The target is a heavy-metal-associated domain-containing protein from Anaerolineaceae, a small fold with two helices and several strands, and the binder is an antibody Fv. Structures and outcomes here are all computed, not measured: a structure prediction model scores each interface, and each verdict on binding rests on that score. Residues are numbered sequentially along each chain.

Target sequence: MNKTYTIPNIHCQHCVHTVKMELEGIEGVEKINVDLNTKKASVTFNPPEVEQTILKTLTEIGYPAES

Starting design, heavy chain then light chain: VH: QVQLPESGPRLVKPSETLSLTCSVSGEPISSPLRRWTWIRQHPGKGLEWIGNIFRGGNAHYSPSLKTRLTISIDTSKNQFYLRLNSATAADTAVYYCARYSTSGDFSEDSFSVFDVWGQGTTVTVSS VL: DIVMTQSPLSLPVTPGEPASISCRSSQSVEDSNGISLLDWYLQKPGQSPQLLIYLASNRASGVPDRFSGSGSGTYFTLKISRVEAEDVGVYYCMQFLDRLFTFGQGTKVEIK

A model of the two together, with the target as the first chain:
Amino acid sequence: MNKTYTIPNIHCQHCVHTVKMELEGIEGVEKINVDLNTKKASVTFNPPEVEQTILKTLTEIGYPAES
Amino acid sequence: QVQLPESGPRLVKPSETLSLTCSVSGEPISSPLRRWTWIRQHPGKGLEWIGNIFRGGNAHYSPSLKTRLTISIDTSKNQFYLRLNSATAADTAVYYCARYSTSGDFSEDSFSVFDVWGQGTTVTVSS
Amino acid sequence: DIVMTQSPLSLPVTPGEPASISCRSSQSVEDSNGISLLDWYLQKPGQSPQLLIYLASNRASGVPDRFSGSGSGTYFTLKISRVEAEDVGVYYCMQFLDRLFTFGQGTKVEIK
Repeated sequence: MNKTYTIPNIHCQHCVHTVKMELEGIEGVEKINVDLNTKKASVTFNPPEVEQTILKTLTEIGYPAES
Repeated sequence: QVQLPESGPRLVKPSETLSLTCSVSGEPISSPLRRWTWIRQHPGKGLEWIGNIFRGGNAHYSPSLKTRLTISIDTSKNQFYLRLNSATAADTAVYYCARYSTSGDFSEDSFSVFDVWGQGTTVTVSS
Repeated sequence: DIVMTQSPLSLPVTPGEPASISCRSSQSVEDSNGISLLDWYLQKPGQSPQLLIYLASNRASGVPDRFSGSGSGTYFTLKISRVEAEDVGVYYCMQFLDRLFTFGQGTKVEIK
């Protein structure tokens, strides 16, 4: 499954790295691309239930995704 | 300050399991933005990344070692572990634990680095 | 798997002379933002490795300006404009694309 999240709190390369580092640690996350200019994270994950962990983690680290 | 002492048997017999412990002091192993990492260095040769583990227990392994390799974490003991099955003489090396983490004071200097290393422990695989 | 190949593997130098080390990857190490995920580490004799250059060309804090990194994609160079005795040790390039890490074989720099 591949989804793209808009993360408004991404303002710099540090933010990009923070998001990437945390999401890479989630079991089931296969690929992550974080774009500074668009503030979007494209995440490939399996099974689909991993999405709830992704969204919870983003909120916990201060980078909540827009609905 | 954060320290990462390695511990475990220094001599392992061929075909047995090589087991090491890294004890993390100075911060919780559950700290975010960390990859708790094993790296080794063979005699007279270079560094080889073995694998890492995240605070949630997800591990990433070197493809060349993956079939023999387990890395695990115990947040209650503030430790992470290396287990390498079916040891051979080729596994003789100095083994380091290391912290891979974000460094820098602001966005322009933000980078990731192996910023804390253990002292290294020599493991010999021999009869 | 990405393979990192350093050249030369051994580099005897005379103090005051320049030195150059190359690092080649079997495939591109650029991320989606066009950033080459390539670092250089130095392991001085008897010490743990320390970061020298990050993201191909940026000197880490405290690294003298005689060190410079360049390159992108698959080919990278570390240069020392004037080698000093304290620069001896083993230099490693390391890629970290796609959550895996690969060191080059190392280049041993020593005074001849």

In the predicted pose, the heavy chain covers most of a target helix and the loop after it, a surface rich in acidic residues. From CDR-H1, heavy-chain L33 rests against target T18 and E22 and its backbone hydrogen-bonds to E22, while heavy-chain R35 lies against M21 and forms a salt bridge with E24. From CDR-H2, heavy-chain R55 forms a salt bridge with E22, F54 covers E24 and G25, N58 sits on G25, and H60 sits on E24. From CDR-H3, heavy-chain Y100 covers M21 and S110 hydrogen-bonds to H14. The light chain reaches the neighboring strand: S32 hydrogen-bonds to target N33, light-chain N33 to the backbone of V34, and R99 to the backbone of E30 while also contacting E24.

The first mutant combines heavy-chain N58E in CDR-H2, heavy-chain S112H in CDR-H3 and light-chain N33K in CDR-L1. It is computed to be unfavorable, so the starting design remains the best design so far. Heavy-chain E58 still sits on target G25, and H112 gains contact with H17, T18 and M21, which S112 hardly reached. Light-chain K33 gives up the hydrogen bond to the V34 backbone for a salt bridge with D35. The contacts alone do not explain the loss; one possibility is that E58 adds negative charge to an already acidic neighborhood.

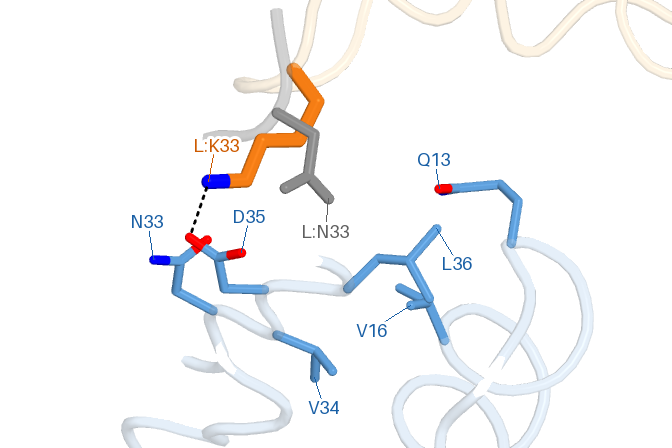
Light-chain N33K, with the old side chain in gray, the new one in orange and target residues Q13, V16, N33, V34, D35 and L36 in blue. Dashes in these pictures mark polar contacts in a single prediction; the text goes by what most predictions agree on, which may be fewer bonds.

The second mutant carries heavy-chain F54W in CDR-H2, with T102R and S110Y in CDR-H3. It underperforms the starting design in silico, and nothing is carried forward. W54 leaves E24 but hydrogen-bonds to E22 and covers G25, I26 and T57. R102 makes only slight contact with T18, and Y110 loses the hydrogen bond that S110 makes to H14. Three larger side chains may simply be hard to accommodate together.

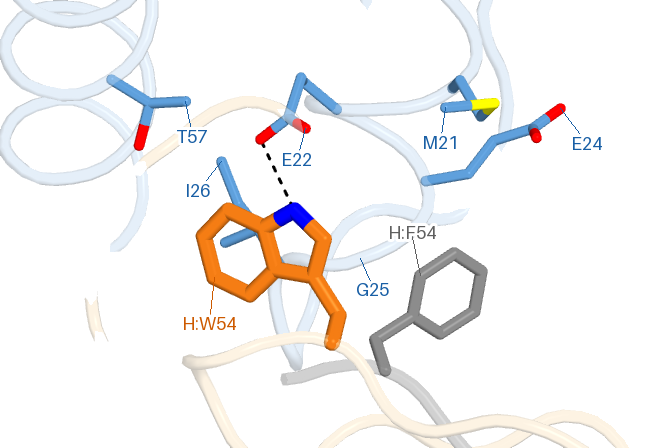
Heavy-chain F54W near target residues M21, E22, E24, G25, I26 and T57.

Next come heavy-chain R55V in CDR-H2 and light-chain R99Y in CDR-L3. This mutant is expected to be a much weaker binder than the starting design, which stays in place. The model no longer places the interface with confidence, so no new contacts can be read. What is replaced is clear: R55 pairs with target E22, and R99 contacts E24 and hydrogen-bonds to the E30 backbone. Both substitutions remove a positive charge from an acidic surface, a likely cost, though the two are not separated.

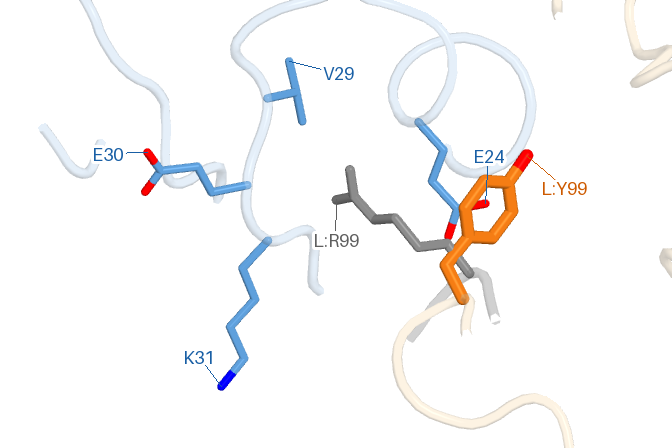
Light-chain R99Y, laid onto the earlier design's pose, near target residues E24, V29, E30 and K31.

Another mutant joins four heavy-chain substitutions: L33Y in CDR-H1, R55T in CDR-H2, and S101Y and S112R in CDR-H3. It is computed to be strongly unfavorable, and the starting design is kept. Again the predicted placement is too uncertain to interpret. The original L33 covers T18 and E22, R55 holds E22, and the two serines make only slight contacts around M21 and H17. Threonine, like valine before it, cannot replace arginine's charge, which may contribute here, but any of the four could be at fault.

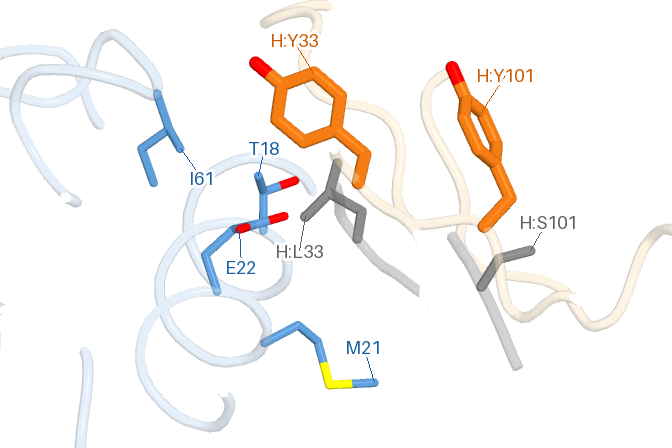
Heavy-chain L33Y and S101Y near target residues T18, M21, E22 and I61.

Three CDR-H3 substitutions follow on the heavy chain: S101A, T102L and S110G. In silico this mutant is about level with the starting design, so it does not replace it. A101 keeps a light contact with M21. L102 now rests firmly against H14, where T102 only grazed it, while G110 loses the hydrogen bond to H14. Heavy-chain N58 also loses its contact with G25. The leucine's nonpolar contact may roughly offset what is lost.

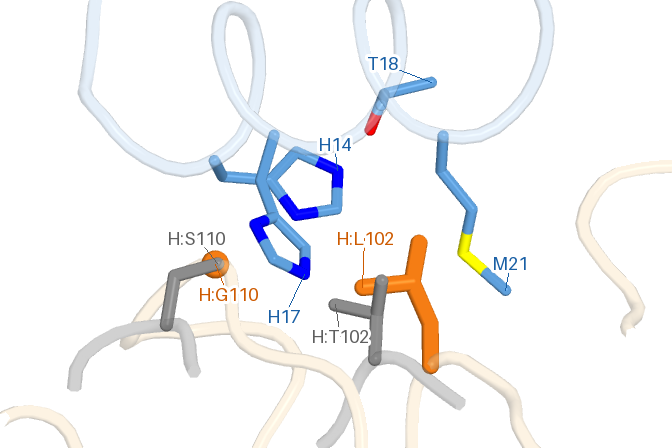
Heavy-chain T102L and S110G near target residues H14, H17, T18 and M21.

The next mutant has heavy-chain T102L, S103M and F111Y, all in CDR-H3. It outperforms the starting design in silico, and all three substitutions are carried forward. The pose shifts, and L102 now covers H14, H17, T18 and M21. M103 only grazes H14, and Y111, like F111, has no steady contact. N58 gains a hydrogen bond to the I26 backbone and S110 one to H17, while R35 leaves M21 and light-chain N33 loses its bond to V34. Leucine's nonpolar reach over the helix is a plausible contributor, but T102L alone is not shown to be enough, since the previous mutant has it too.

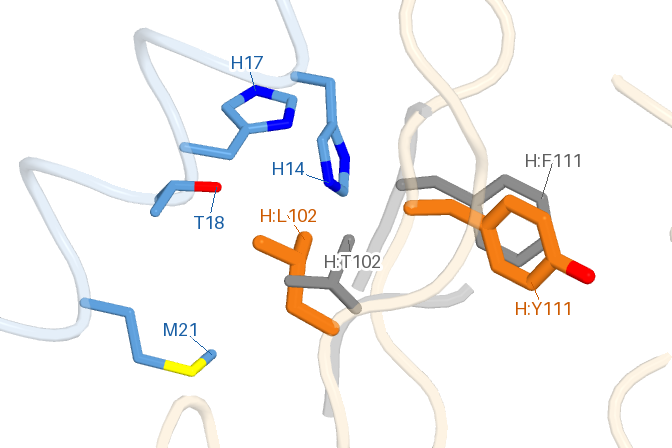
Heavy-chain T102L and F111Y near target residues H14, H17, T18 and M21.

On this new background, heavy-chain F54Y, G56I and G57A in CDR-H2 are combined with light-chain S32F in CDR-L1. The mutant is expected to be a weaker binder, and the best design so far is unchanged. Y54 keeps F54's contacts and adds a hydrogen bond to E24, I56 covers G25 and I26, and light-chain F32 covers target N33; only A57 loses a slight touch. On paper the contacts increase, so they do not explain the result.

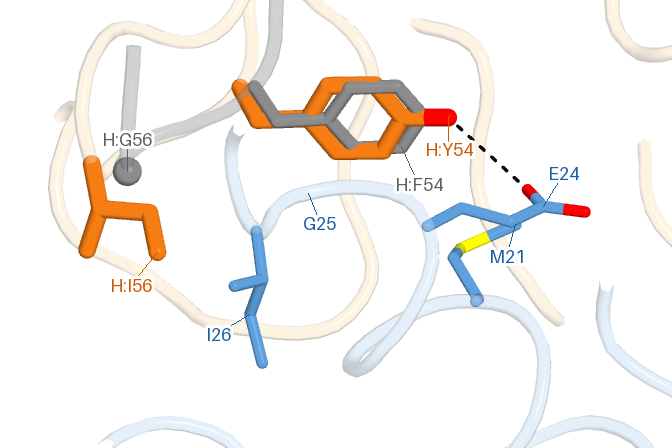
Heavy-chain F54Y and G56I near target residues M21, E24, G25 and I26.

Heavy-chain F106P, S107D and S110G then change CDR-H3 together. This mutant is computed to be unfavorable, and none of the three is kept. F106 rests against C12, whereas P106 only grazes H11, C12 and H14. D107 brushes H11 alone, and G110 gives up hydrogen bonds to H14 and H17. The combined loss of nonpolar and polar contact may matter, but no one substitution can be blamed.

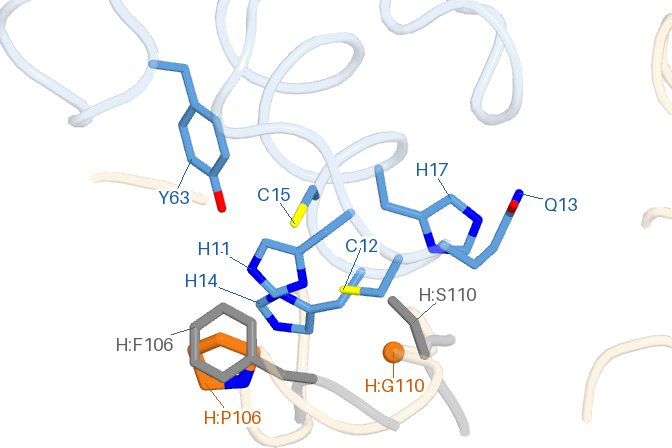
Heavy-chain F106P and S110G near target residues H11, C12, Q13, H14, C15, H17 and Y63.

Now heavy-chain L33T in CDR-H1 is joined by G56T in CDR-H2 and L102M in CDR-H3. The mutant underperforms by a wide margin in silico, leaving the best design so far in place. T33 keeps its backbone hydrogen bond to E22 and its contact with T18, but no longer covers M21 and E22. T56 gains a hydrogen bond to the G25 backbone, and M102 reaches the same four residues as L102. Several hydrogen bonds appear elsewhere, so the smaller, more polar T33 is a reasonable suspect, not a proven one.

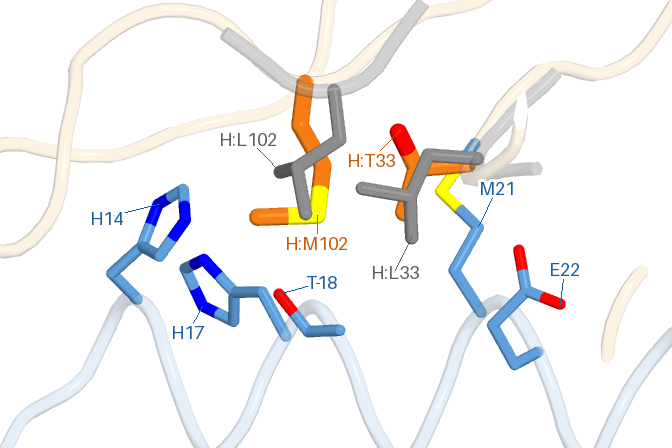
Heavy-chain L102M and L33T near target residues H14, H17, T18, M21 and E22.

Two neighboring CDR-H1 substitutions are tried next, heavy-chain L33T and R34W. Together they are computed to be strongly unfavorable, and neither is adopted. The interface is not placed confidently, so only the old contacts can guide us: L33 covers T18, M21 and E22, and R34 lightly touches M21. Losing leucine's nonpolar surface may again hurt, though R34W also swaps a charged residue for a bulky aromatic one.

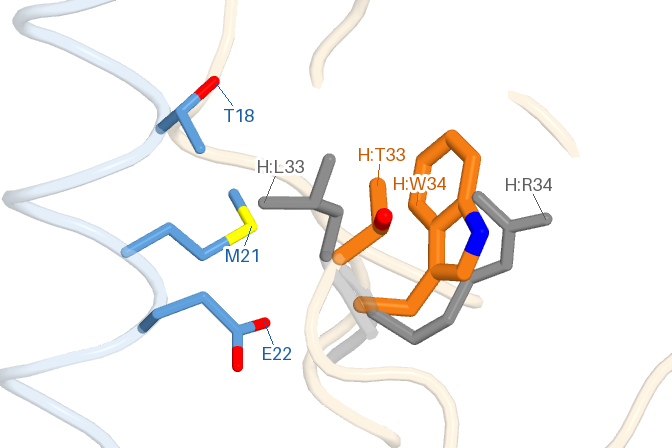
Heavy-chain L33T and R34W, laid onto the earlier design's pose, near target residues T18, M21 and E22.

Heavy-chain R35K in CDR-H1 is paired with F106P in CDR-H3. This mutant is expected to be a stronger binder, and both substitutions join the best design so far. K35 keeps the salt bridge to E24 and also lies against M21, while P106 trades F106's firm contact with C12 for slight ones with C12 and H14. Light-chain S32 gains a hydrogen bond to target N33, and R99 one to the V29 backbone. Lysine preserves the positive charge that suits E24, which may help; the proline's share is unclear.

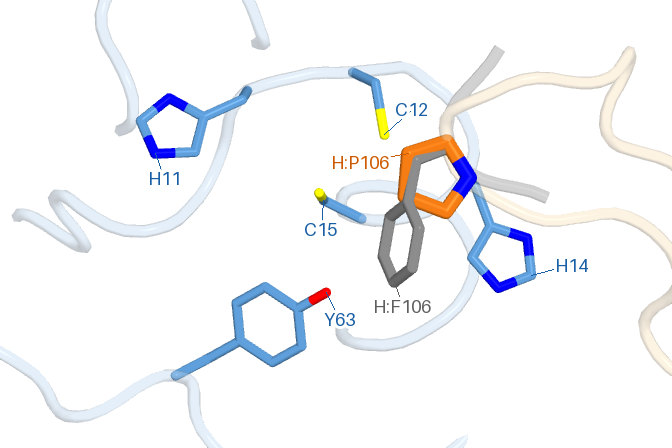
Heavy-chain F106P near target residues H11, C12, H14, C15 and Y63.

Heavy-chain P32D in CDR-H1 comes with E108S and S110G in CDR-H3. The mutant falls far behind in silico, and the best design so far stands. No reliable new contacts are available. Before the change, P32 lightly touches E22, E108 has no steady contact, and S110 hydrogen-bonds to H14 and H17. An aspartate at position 32 would probably meet repulsion from E22.

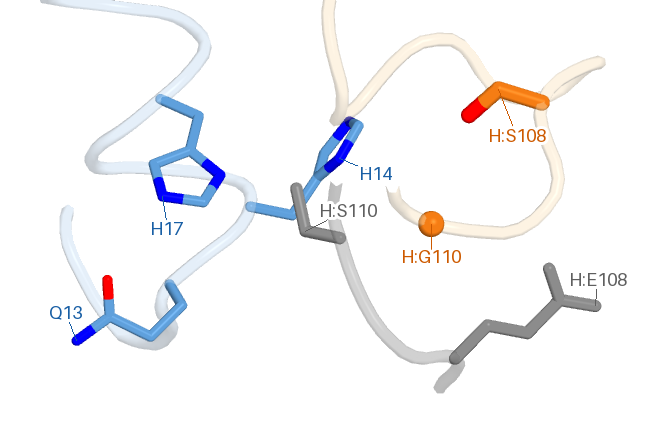
Heavy-chain S110G and E108S, laid onto the earlier design's pose, near target residues Q13, H14 and H17.

Heavy-chain Y100F, E108S and S110G in CDR-H3 are now combined with light-chain L97Y in CDR-L3. The mutant is computed to be favorable, and all four substitutions are carried forward. F100 still covers M21, S108 grazes C12 and H14, and G110 loses S110's hydrogen bonds. In return, the backbones of heavy-chain D109 and target H14 hydrogen-bond, the backbone of light-chain Y97 bonds to K20, and light-chain N33 bonds to the L36 backbone. L33 loses its backbone bond to E22. The new hydrogen bonds may outweigh those lost, but the four changes are not separated.

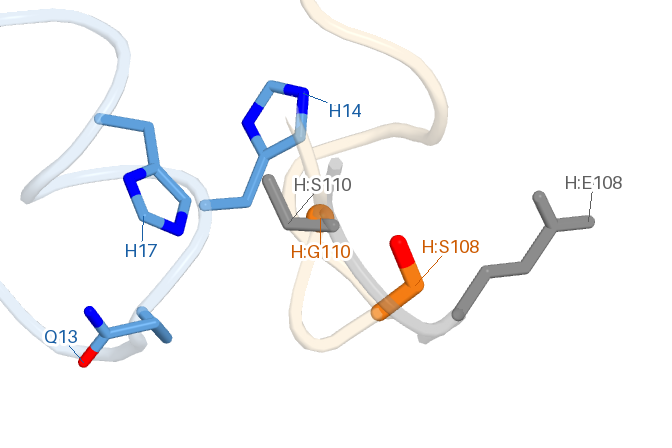
Heavy-chain S110G and E108S near target residues Q13, H14 and H17.

Heavy-chain L33N in CDR-H1 and G104D in CDR-H3 form the next mutant. It underperforms in silico, and neither substitution is kept. N33 regains the backbone hydrogen bond to E22 but loses L33's cover of T18 and E22. D104 loses the backbone hydrogen bond that G104 makes to H14. N58, P106 and light-chain Y97 also lose contacts. Polar asparagine is probably a poor stand-in for leucine's nonpolar contact.

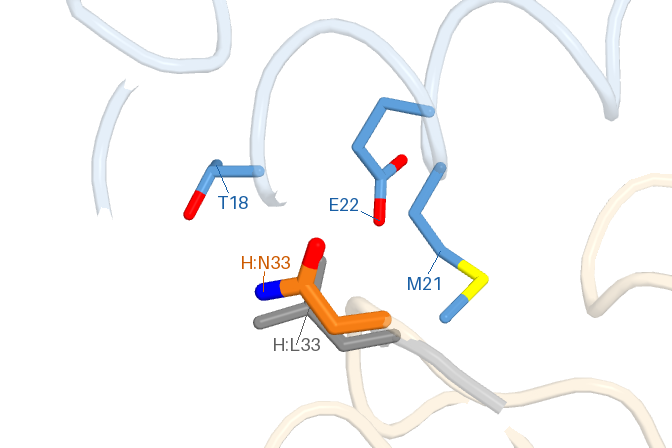
Heavy-chain L33N near target residues T18, M21 and E22.

Heavy-chain L33N returns with F54Y in CDR-H2, L102T in CDR-H3 and light-chain I35N in CDR-L1. This too is expected to be a weaker binder, so the best design so far holds. N33 behaves as before, Y54 keeps F54's contacts, and light-chain N35 gains a hydrogen bond to Q13. T102, however, reaches only H17, where L102 covers four residues. Replacing two leucines with polar residues likely costs nonpolar contact.

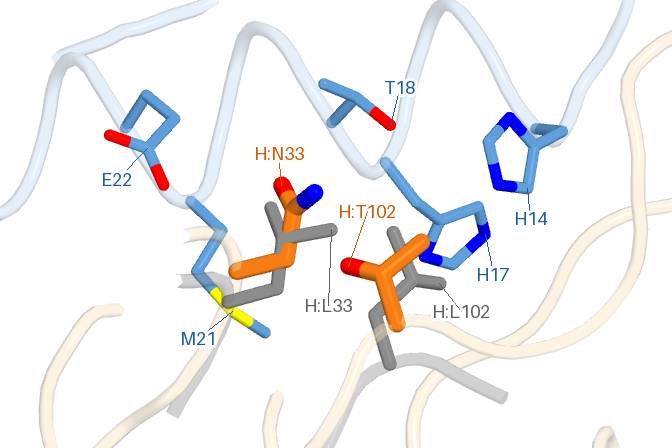
Heavy-chain L102T and L33N near target residues H14, H17, T18, M21 and E22.

Heavy-chain R55Y in CDR-H2 is tested with light-chain N33R in CDR-L1 and Y97I in CDR-L3. The mutant is computed to be strongly unfavorable and is set aside. The binder settles in a different pose: Y55 rests on G62 instead of pairing with E22, R33 merely brushes H17, and I97 has no steady contact. Losing the charge at position 55 may contribute, as tyrosine cannot form that salt bridge.

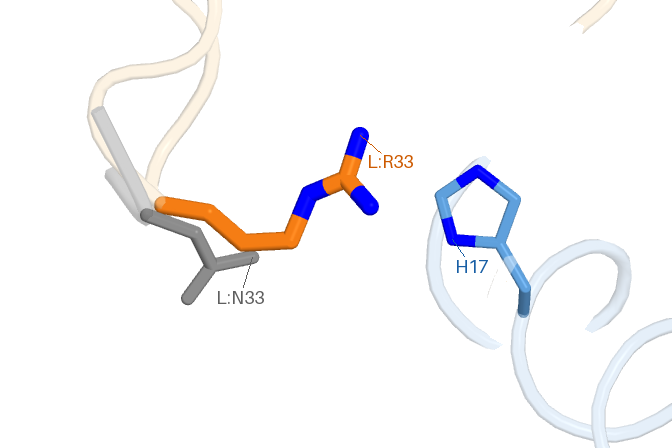
Light-chain N33R near target residue H17, with the old binder laid onto the new pose.

Heavy-chain N58G and H60F in CDR-H2 are combined with P106Y and Y111F in CDR-H3. The mutant is expected to be a far weaker binder, and the best design so far is unchanged. N58 hydrogen-bonds to the backbones of E24 and I26; G58 only brushes G25. F60 still covers E24 but loses H60's hydrogen bond to its backbone. Y106 moves from H14 to C12, and Y111's slight touch on H17 disappears. Neither glycine nor phenylalanine has a side chain able to make the lost hydrogen bonds, a likely part of the cost.

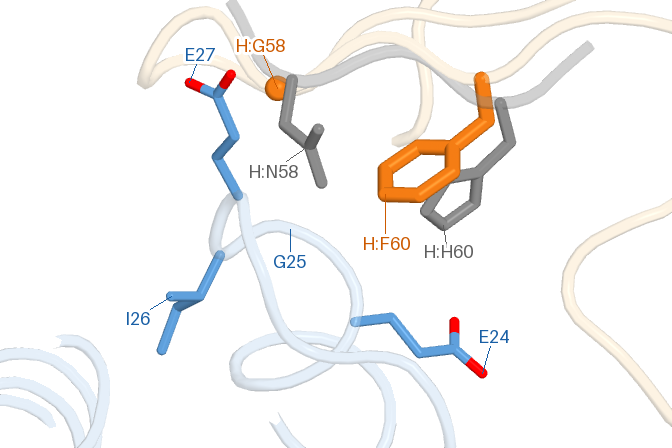
Heavy-chain N58G and H60F near target residues E24, G25, I26 and E27.

The overall best is therefore the mutant that added Y100F, E108S, S110G and light-chain L97Y to the earlier gains, and it is predicted to be a far stronger binder than the starting design.

Final design, heavy chain then light chain: VH: QVQLPESGPRLVKPSETLSLTCSVSGEPISSPLRKWTWIRQHPGKGLEWIGNIFRGGNAHYSPSLKTRLTISIDTSKNQFYLRLNSATAADTAVYYCARFSLMGDPSSDGYSVFDVWGQGTTVTVSS VL: DIVMTQSPLSLPVTPGEPASISCRSSQSVEDSNGISLLDWYLQKPGQSPQLLIYLASNRASGVPDRFSGSGSGTYFTLKISRVEAEDVGVYYCMQFYDRLFTFGQGTKVEIK

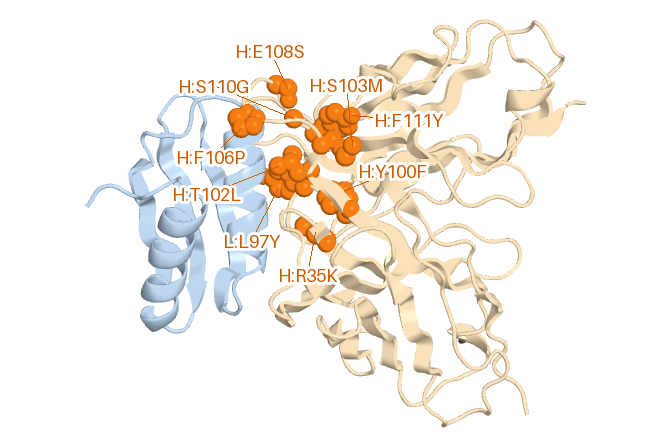
The whole final complex, with the target in pale blue, the binder in pale orange and the side chains that differ from the start as orange spheres.

What the predictions favor is a binder that meets this target's acidic helix and loop with positive charge. Heavy-chain position 55 wants arginine for E22: valine, threonine and tyrosine all appear in mutants that fall far behind, though never alone. Position 35 wants a positive residue for E24, and lysine serves. Between these charges, the helix favors nonpolar cover: leucine at heavy-chain 33, where tyrosine, threonine and asparagine all sit in losing mutants, leucine at 102 across H14, H17, T18 and M21, and an aromatic residue at 100 over M21. Phenylalanine at 54 looks best left alone, although the contacts do not show why.

Around the loop, heavy-chain N58 and H60 offer side chains that hydrogen-bond to the target's backbone. Near H14, CDR-H3 tolerates glycine at 110, while the bulkier tyrosine appears only in a losing mutant. On the light chain, asparagine at 33 and arginine at 99 look worth keeping for their bonds to the strand's backbone. The things to avoid are new acidic residues facing E22 and E24, polar replacements for the leucines, and loss of the arginine at 55. Since most substitutions were tested in groups, these remain predicted preferences, not proven rules.